The target is an ArsR/SmtB family transcription factor from Rhodospirillales.

Target sequence: MSPDAEGGPTALAESDASHVLTEDAQRAADFLKTLANPWRLRILCALAEGPLAVGVLAARIGAREGLVSQHLMRLRAEGLVRGERNGHNVTYSLTSGPAAEVIAVLHRAFCAR

Starting minibinder sequence: MSERIERLIREFDEETRRVPAPRHLIAVSINLVRIRLEAEGASEEQVREAFRRLREIARRNLAGDPEKREAILRMLEEFMRAAIERARRRAAAQ

Every structure and binding outcome here is a computed prediction, and none is a measurement.

Predicted affinity after R7->K/R18->W/R86->Y stands far below that of the starting binder, which is the current lead. In the lead, R7 on helix 1 forms a salt bridge with target E101, and loop residue R18 sits near the like charge of target R108. On helix 4, R86 lies against target R82 and pairs with target E84. Tyrosine cannot keep that salt bridge, which may contribute, but the design has no reliable pose from which to judge.

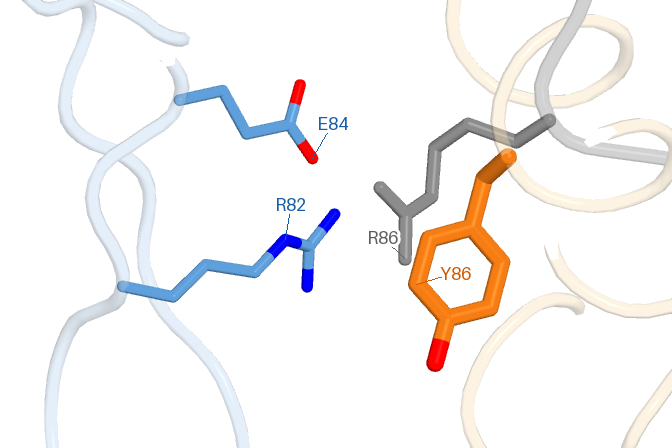
R86->Y beside target R82 and E84, with the old side chain in gray, the new one in orange and target residues in blue. These views use one predicted model apiece and draw its polar contacts as dashes; some don't hold up in repeat predictions, and the text doesn't count them.

When H24->R/L32->K/A39->Q is introduced into the current lead, modelled binding declines sharply. All three swaps lie on helix 2, where H24 rests on target E49, L32 fits against target A100, E101 and A104, and A39 grazes target S96. Lysine at 32 brings a charge to a partly nonpolar patch, a plausible cost, although the uncertain complex leaves the role of each swap open.

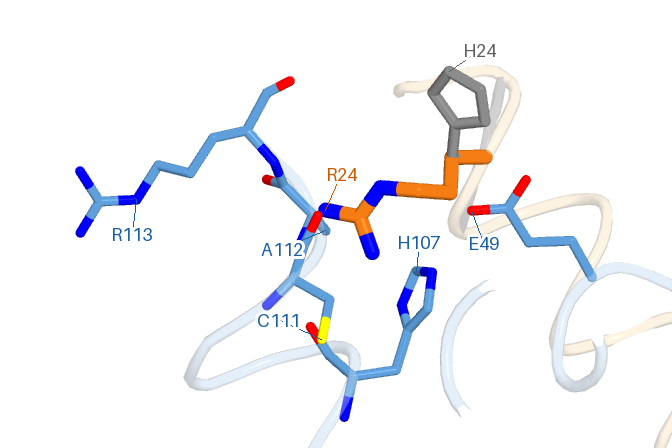
H24->R overlaid on the lead's pose, with target E49, H107, C111, A112 and R113.

Compared with the current lead, the design carrying R18->Y/A27->G/N31->D shows a large loss of predicted affinity. On the lead's helix 2, A27 touches target E49 and N31 hydrogen bonds to the backbone of target L47 and A48. Aspartate lacks asparagine's donor group, while glycine removes a methyl contact and tends to loosen a helix. Either could explain why the binder finds no convincing placement, and the loop swap may also play a part.

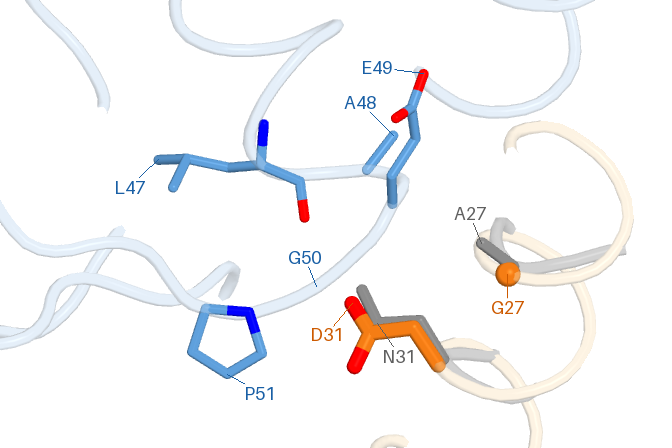
N31->D and A27->G overlaid on the lead's pose, along target L47 through P51.

With E15->Q/E38->K/A39->V, the binder's computed affinity falls steeply. The lead has salt bridges from E15 on helix 1 to target R108 and from E38 on helix 2 to target R82. The swaps neutralize one acid and reverse the charge of the other, which probably suits these arginines poorly. No dependable pose is available to confirm this or to show how V39 fits.

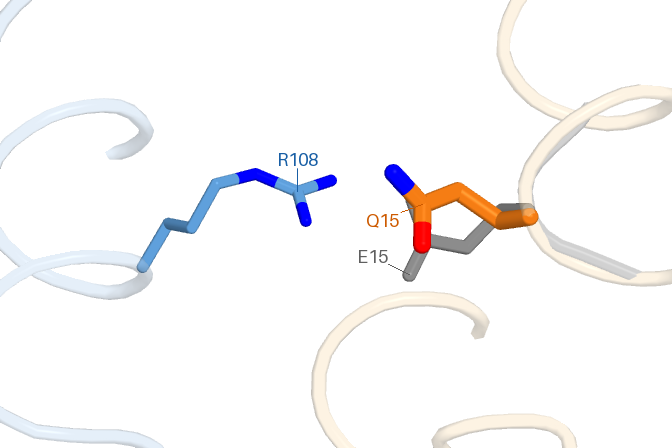
E15->Q overlaid on the lead's pose, next to target R108.

As long as N31->H/R89->Y is included, the binder is expected to underperform the current lead by a wide margin. A histidine ring may not reproduce the geometry with which N31 reaches the target backbone, and tyrosine gives up the salt bridge from R89 on helix 4 to target E84. The new contacts are too uncertain to describe.

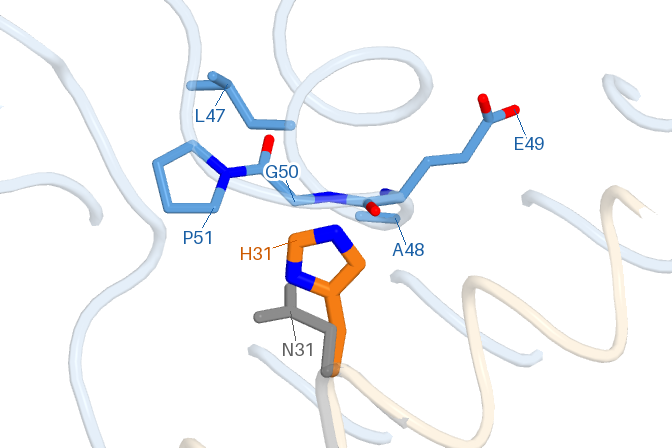
N31->H overlaid on the lead's pose, along target L47 through P51.

Modelled affinity after N31->I/F79->K lies well below that of the current lead. Isoleucine has no side-chain group to hydrogen bond with target L47 and A48. On helix 4, the binder's F79 covers target G50 and P51, a loop surface likely to suit an aromatic ring better than a charged amine. Both swaps thus alter the same corner of the interface, and the design gets no reliable pose.

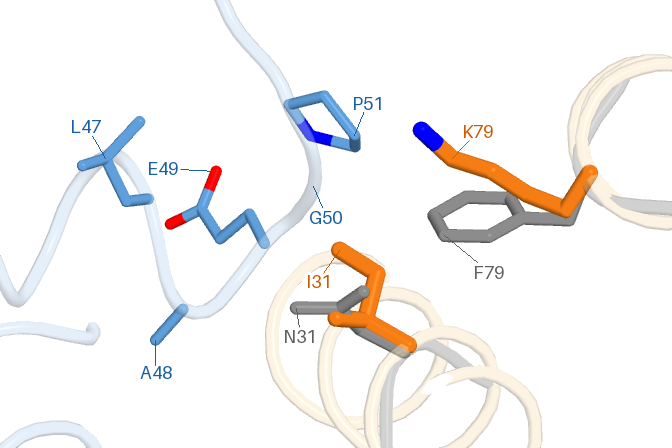
N31->I and F79->K overlaid on the lead's pose, with target L47, A48, E49, G50 and P51.

When R18->Q/N31->K/R86->N enters the current lead, predicted binding drops heavily. The swaps at 18 and 86 remove positive charges near target R108 and R82, but the latter also forfeits the salt bridge to target E84. Lysine at 31 is probably too long for asparagine's close approach to the target backbone. Any relief from repulsion appears insufficient, as no credible complex emerges.

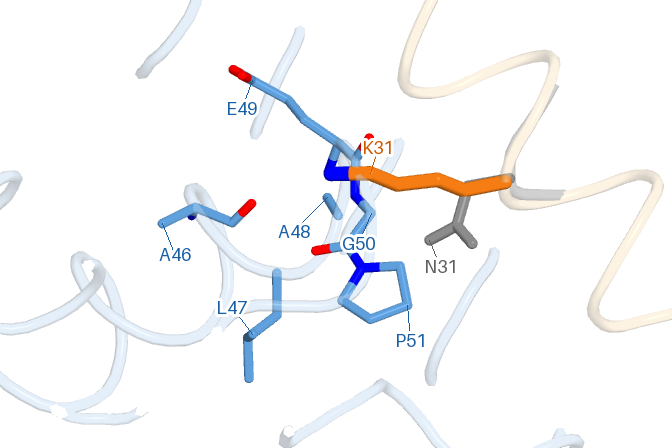
N31->K overlaid on the lead's pose, along target A46 through P51.

Against the current lead, the design with E15->M/N31->D/I35->M shows a large loss of computed affinity. In the lead, I35 on helix 2 nestles among target L94, S96 and A100. Methionine keeps it nonpolar but changes its shape, while the other swaps remove the acid facing target R108 and the amide at 31. The pose is unresolved. Every replacement of N31 so far accompanies a large loss, which suggests that the amide matters, though it has never changed alone.

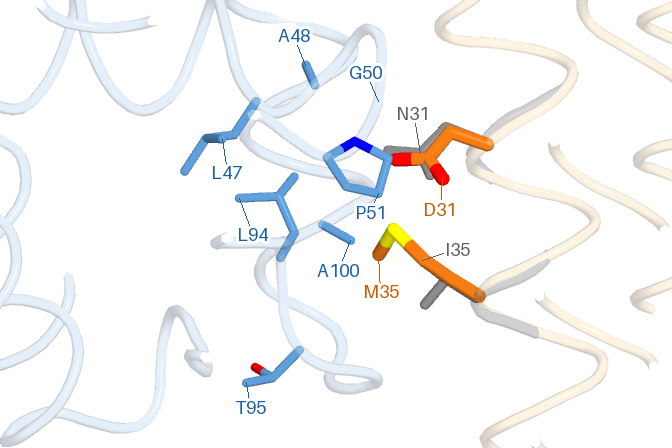
N31->D and I35->M overlaid on the lead's pose, with target residues including L47, A48, L94 and A100.

With R18->E/L32->K, expected affinity falls a long way. On charge alone, E18 could complement target R108 and K32 could complement target E101, yet the binder settles into no trustworthy pose. Both designs containing K32 fare badly, so a charge may be unwelcome where leucine meets target A100 and A104.

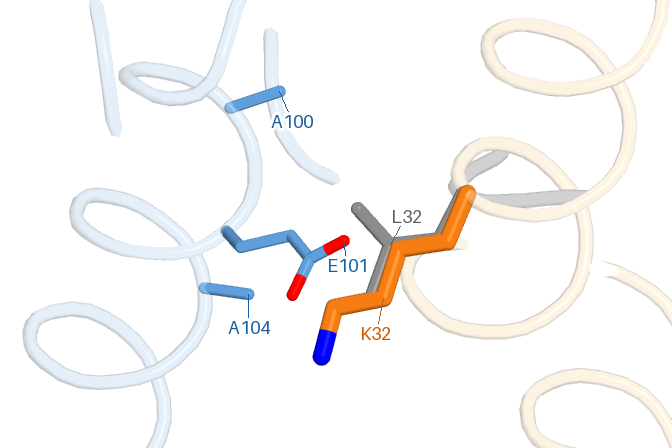
L32->K overlaid on the lead's pose, facing target A100, E101 and A104.

With L25->E/A27->N included, the binder is predicted to outbind the current lead. On helix 2, E25 keeps leucine's contacts with target R108 and A112 and adds a hydrogen bond to target H107. N27 still rests against target E49, as alanine did, and now hydrogen bonds to it as well. Nearby, N31 gains contact with target G50. The benefit plausibly comes from matching polar target groups without giving up packing, though the share of each swap is unknown. Both carry forward in the new lead.

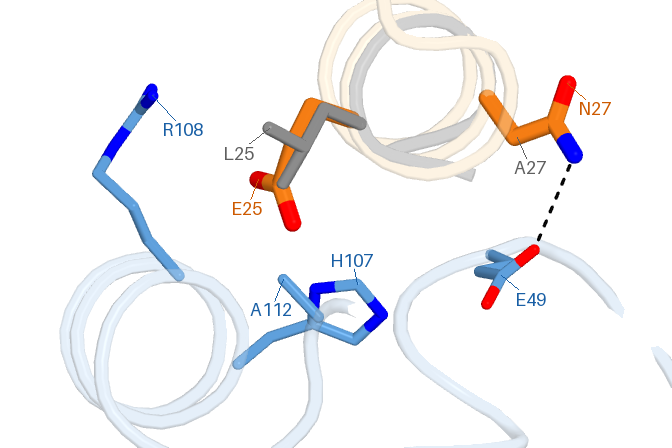
L25->E and A27->N with target E49, H107, R108 and A112.

Computed affinity after E15->K/H24->R/R36->D stands above that of the current lead. Where H24 hydrogen bonds to target E49, R24 forms a salt bridge with it, and also reaches target A112 and hydrogen bonds to the backbone of target C111. Farther along helix 2, R36 only brushes target G97, whereas D36 hydrogen bonds to target S96.

These gains seem to outweigh several losses. K15 has no lasting contact to replace the salt bridge with target R108, E25 loses its bond to target H107, and L32 leaves target A100. It may also help that R18 no longer sits near target R108. The earlier loss involving H24->R now looks more attributable to its companion swaps or its different background. All three swaps carry forward, and this design becomes the current lead.

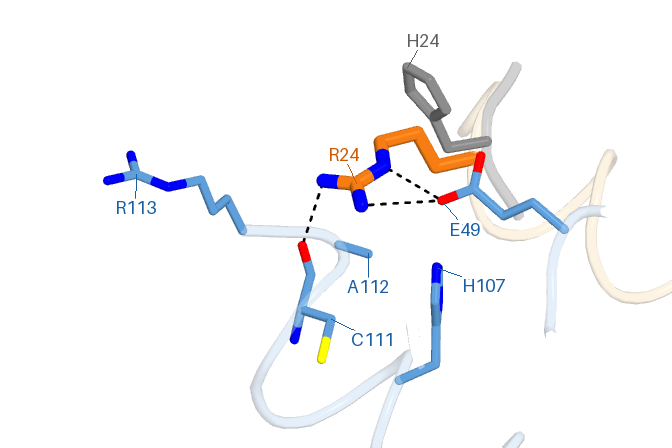
H24->R with target E49, H107, C111, A112 and R113.

When N27->D/V28->L/A39->H is introduced into the current lead, modelled binding declines severely. D27 would put a negative charge beside target E49, in place of a hydrogen bond donor. V28 on helix 2 is tucked among target A48, E49, A104 and H107, where leucine may be too large, while A39 only skims target S96. Without a reliable pose, repulsion and crowding remain conjectures.

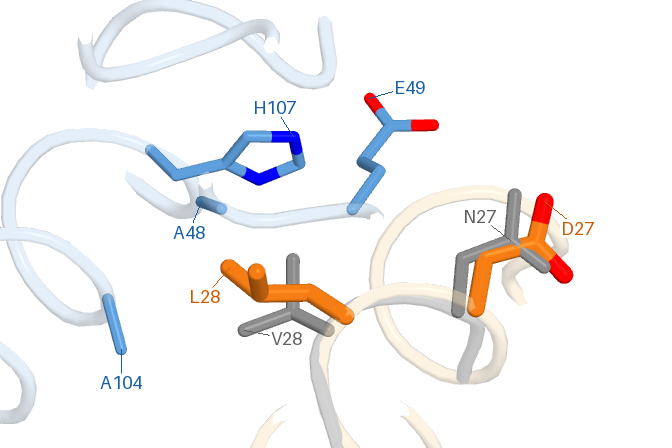
V28->L and N27->D overlaid on the lead's pose, with target A48, E49, A104 and H107.

Relative to the current lead, the binder carrying D36->T/R86->Q shows a large loss of predicted affinity. T36 does not maintain the hydrogen bond to target S96. Q86 lies against target R82 without arginine's repulsion, but loses the salt bridge to target E84. Elsewhere, L32 gains contact with target A100 and A104, and R34 bonds to the backbone of target L94. Meanwhile E25 parts from target R108, and target E49 loses both its hydrogen bond from N27 and its contact with N31. The added contacts apparently do not compensate for those lost.

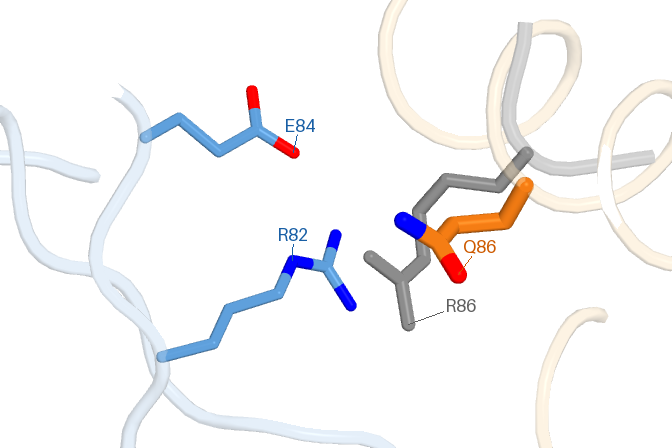
R86->Q beside target R82 and E84, with the lead laid onto the new pose.

With N31->K/R89->Q, the binder's modelled affinity falls sharply. R89 makes only glancing contact with target E84 in the current lead, whereas N31 bonds to the backbone of target L47 and A48 and fits against target A48, E49 and G50. That makes lysine at 31 the likelier cause, although the swaps come together and the resulting pose is uncertain.

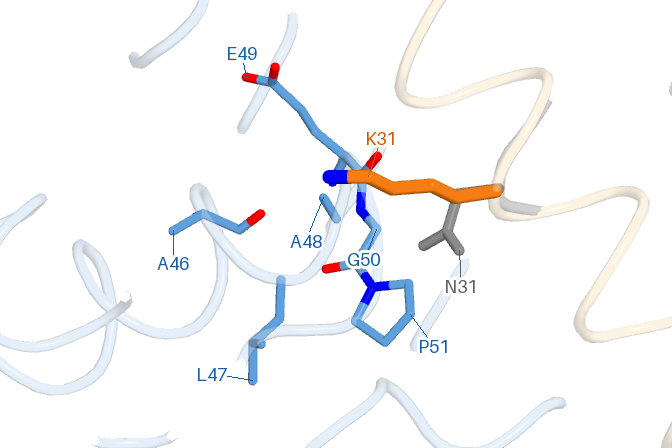
N31->K overlaid on the lead's pose, beside target A46 through P51.

As long as E25->H/R86->K is present, the binder is expected to trail far behind the current lead. H25 touches target A112, where E25 lies against target R108, and K86 preserves the salt bridge to target E84. N27 loses its hydrogen bond to target E49 while L32 regains target A100. Removing the acid near target R108 may hurt, but these modest contact changes do not fully explain so large a drop.

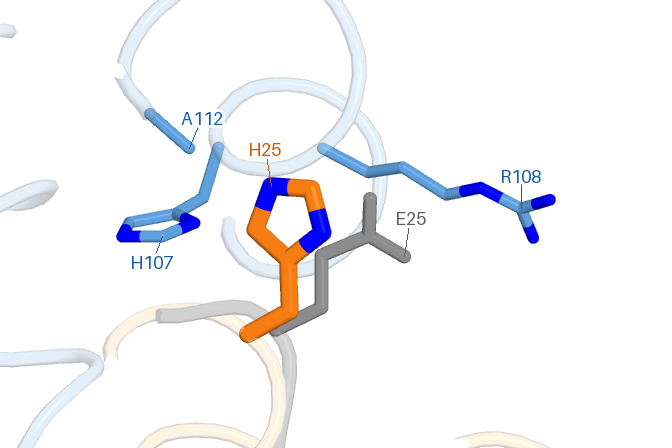
E25->H with target H107, R108 and A112.

Predicted affinity after N27->S/M75->L sits below that of the current lead. The shorter serine scarcely reaches target E49, losing asparagine's hydrogen bond and packing. On helix 4, M75 only grazes the same target residue, and L75 makes no persistent contact. L32 again picks up target A100. Position 27 gives up more and is the likelier source of the decline, which is milder than the earlier losses.

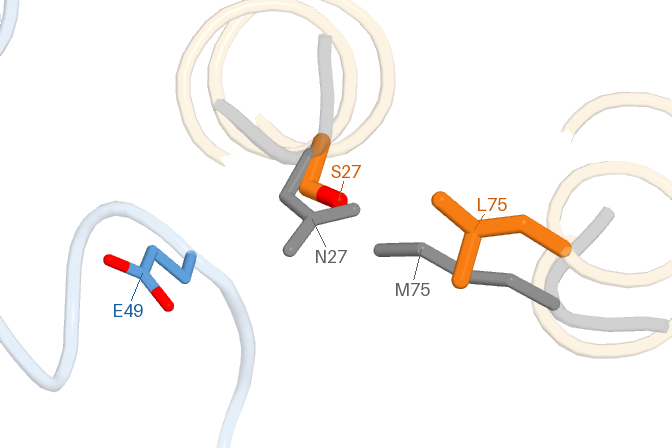
N27->S and M75->L with target E49.

When V28->D/D36->R/R89->Q is put into the current lead, computed binding declines steeply. Aspartate at 28 would place a charge in valine's snug site, between target A48 and A104 and close to the acidic target E49. Restoring R36 removes the side chain that bonds to target S96, while the swap at 89 alters only a marginal contact. No reliable pose emerges, so the cost of burying an acid is an inference.

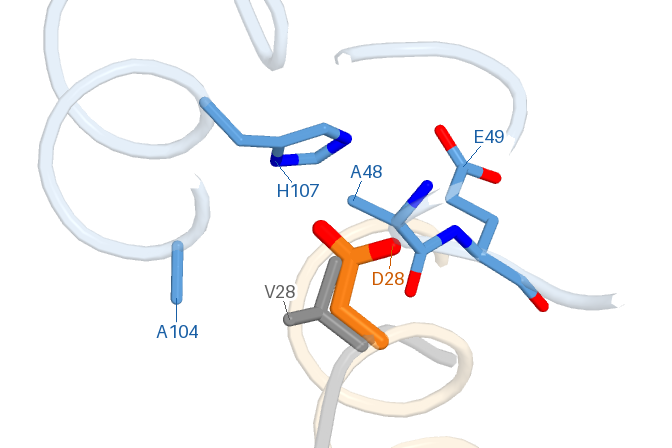
V28->D overlaid on the lead's pose, among target A48, E49, A104 and H107.

The best design overall carries E15->K/H24->R/L25->E/A27->N/R36->D. It is predicted to bind far better than the starting binder, and its interface is modelled with confidence.

Final sequence: MSERIERLIREFDEKTRRVPAPRREINVSINLVRIDLEAEGASEEQVREAFRRLREIARRNLAGDPEKREAILRMLEEFMRAAIERARRRAAAQ

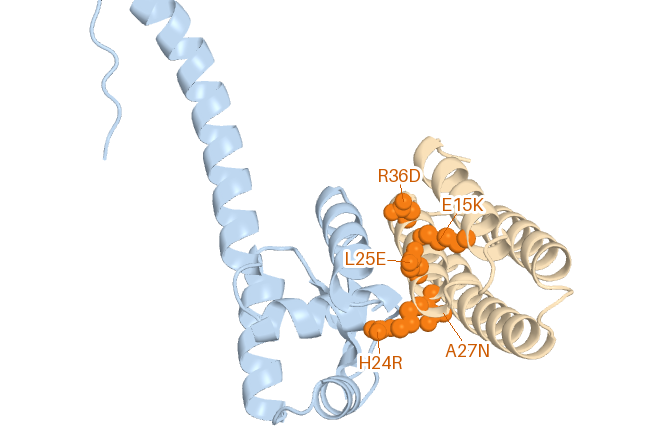
The final complex, with the target in pale blue, the binder in pale orange and side chains that differ from the start as orange spheres.

The predictions favor a binder whose helix 2 carries most of the interface. At its center are a compact nonpolar V28 between target A48 and A104, the amide of N31 bonding to the backbone of target L47 and A48, and a nonpolar I35 against target L94 and S96. Around these, they favor polar side chains with specific partners: a long cation at 24 reaching target E49 and the C111 backbone, an acid at 25 beside target R108, a neutral amide at 27 for target E49, and a short acceptor such as aspartate at 36 for target S96. From the flanking helices, R7 and R86 supply salt bridges to target E101 and E84, while the one from binder position 15 can be spared.

The predictions disfavor designs that replace N31, put a larger or charged residue at 28, place lysine at 32, make 27 shorter or acidic, or give up the acids at 25 and 36. Every design that replaces R86 also fares worse, despite the like charge of nearby target R82. Because all swaps come in combinations, these preferences are best supported as a set and are less certain for any single position.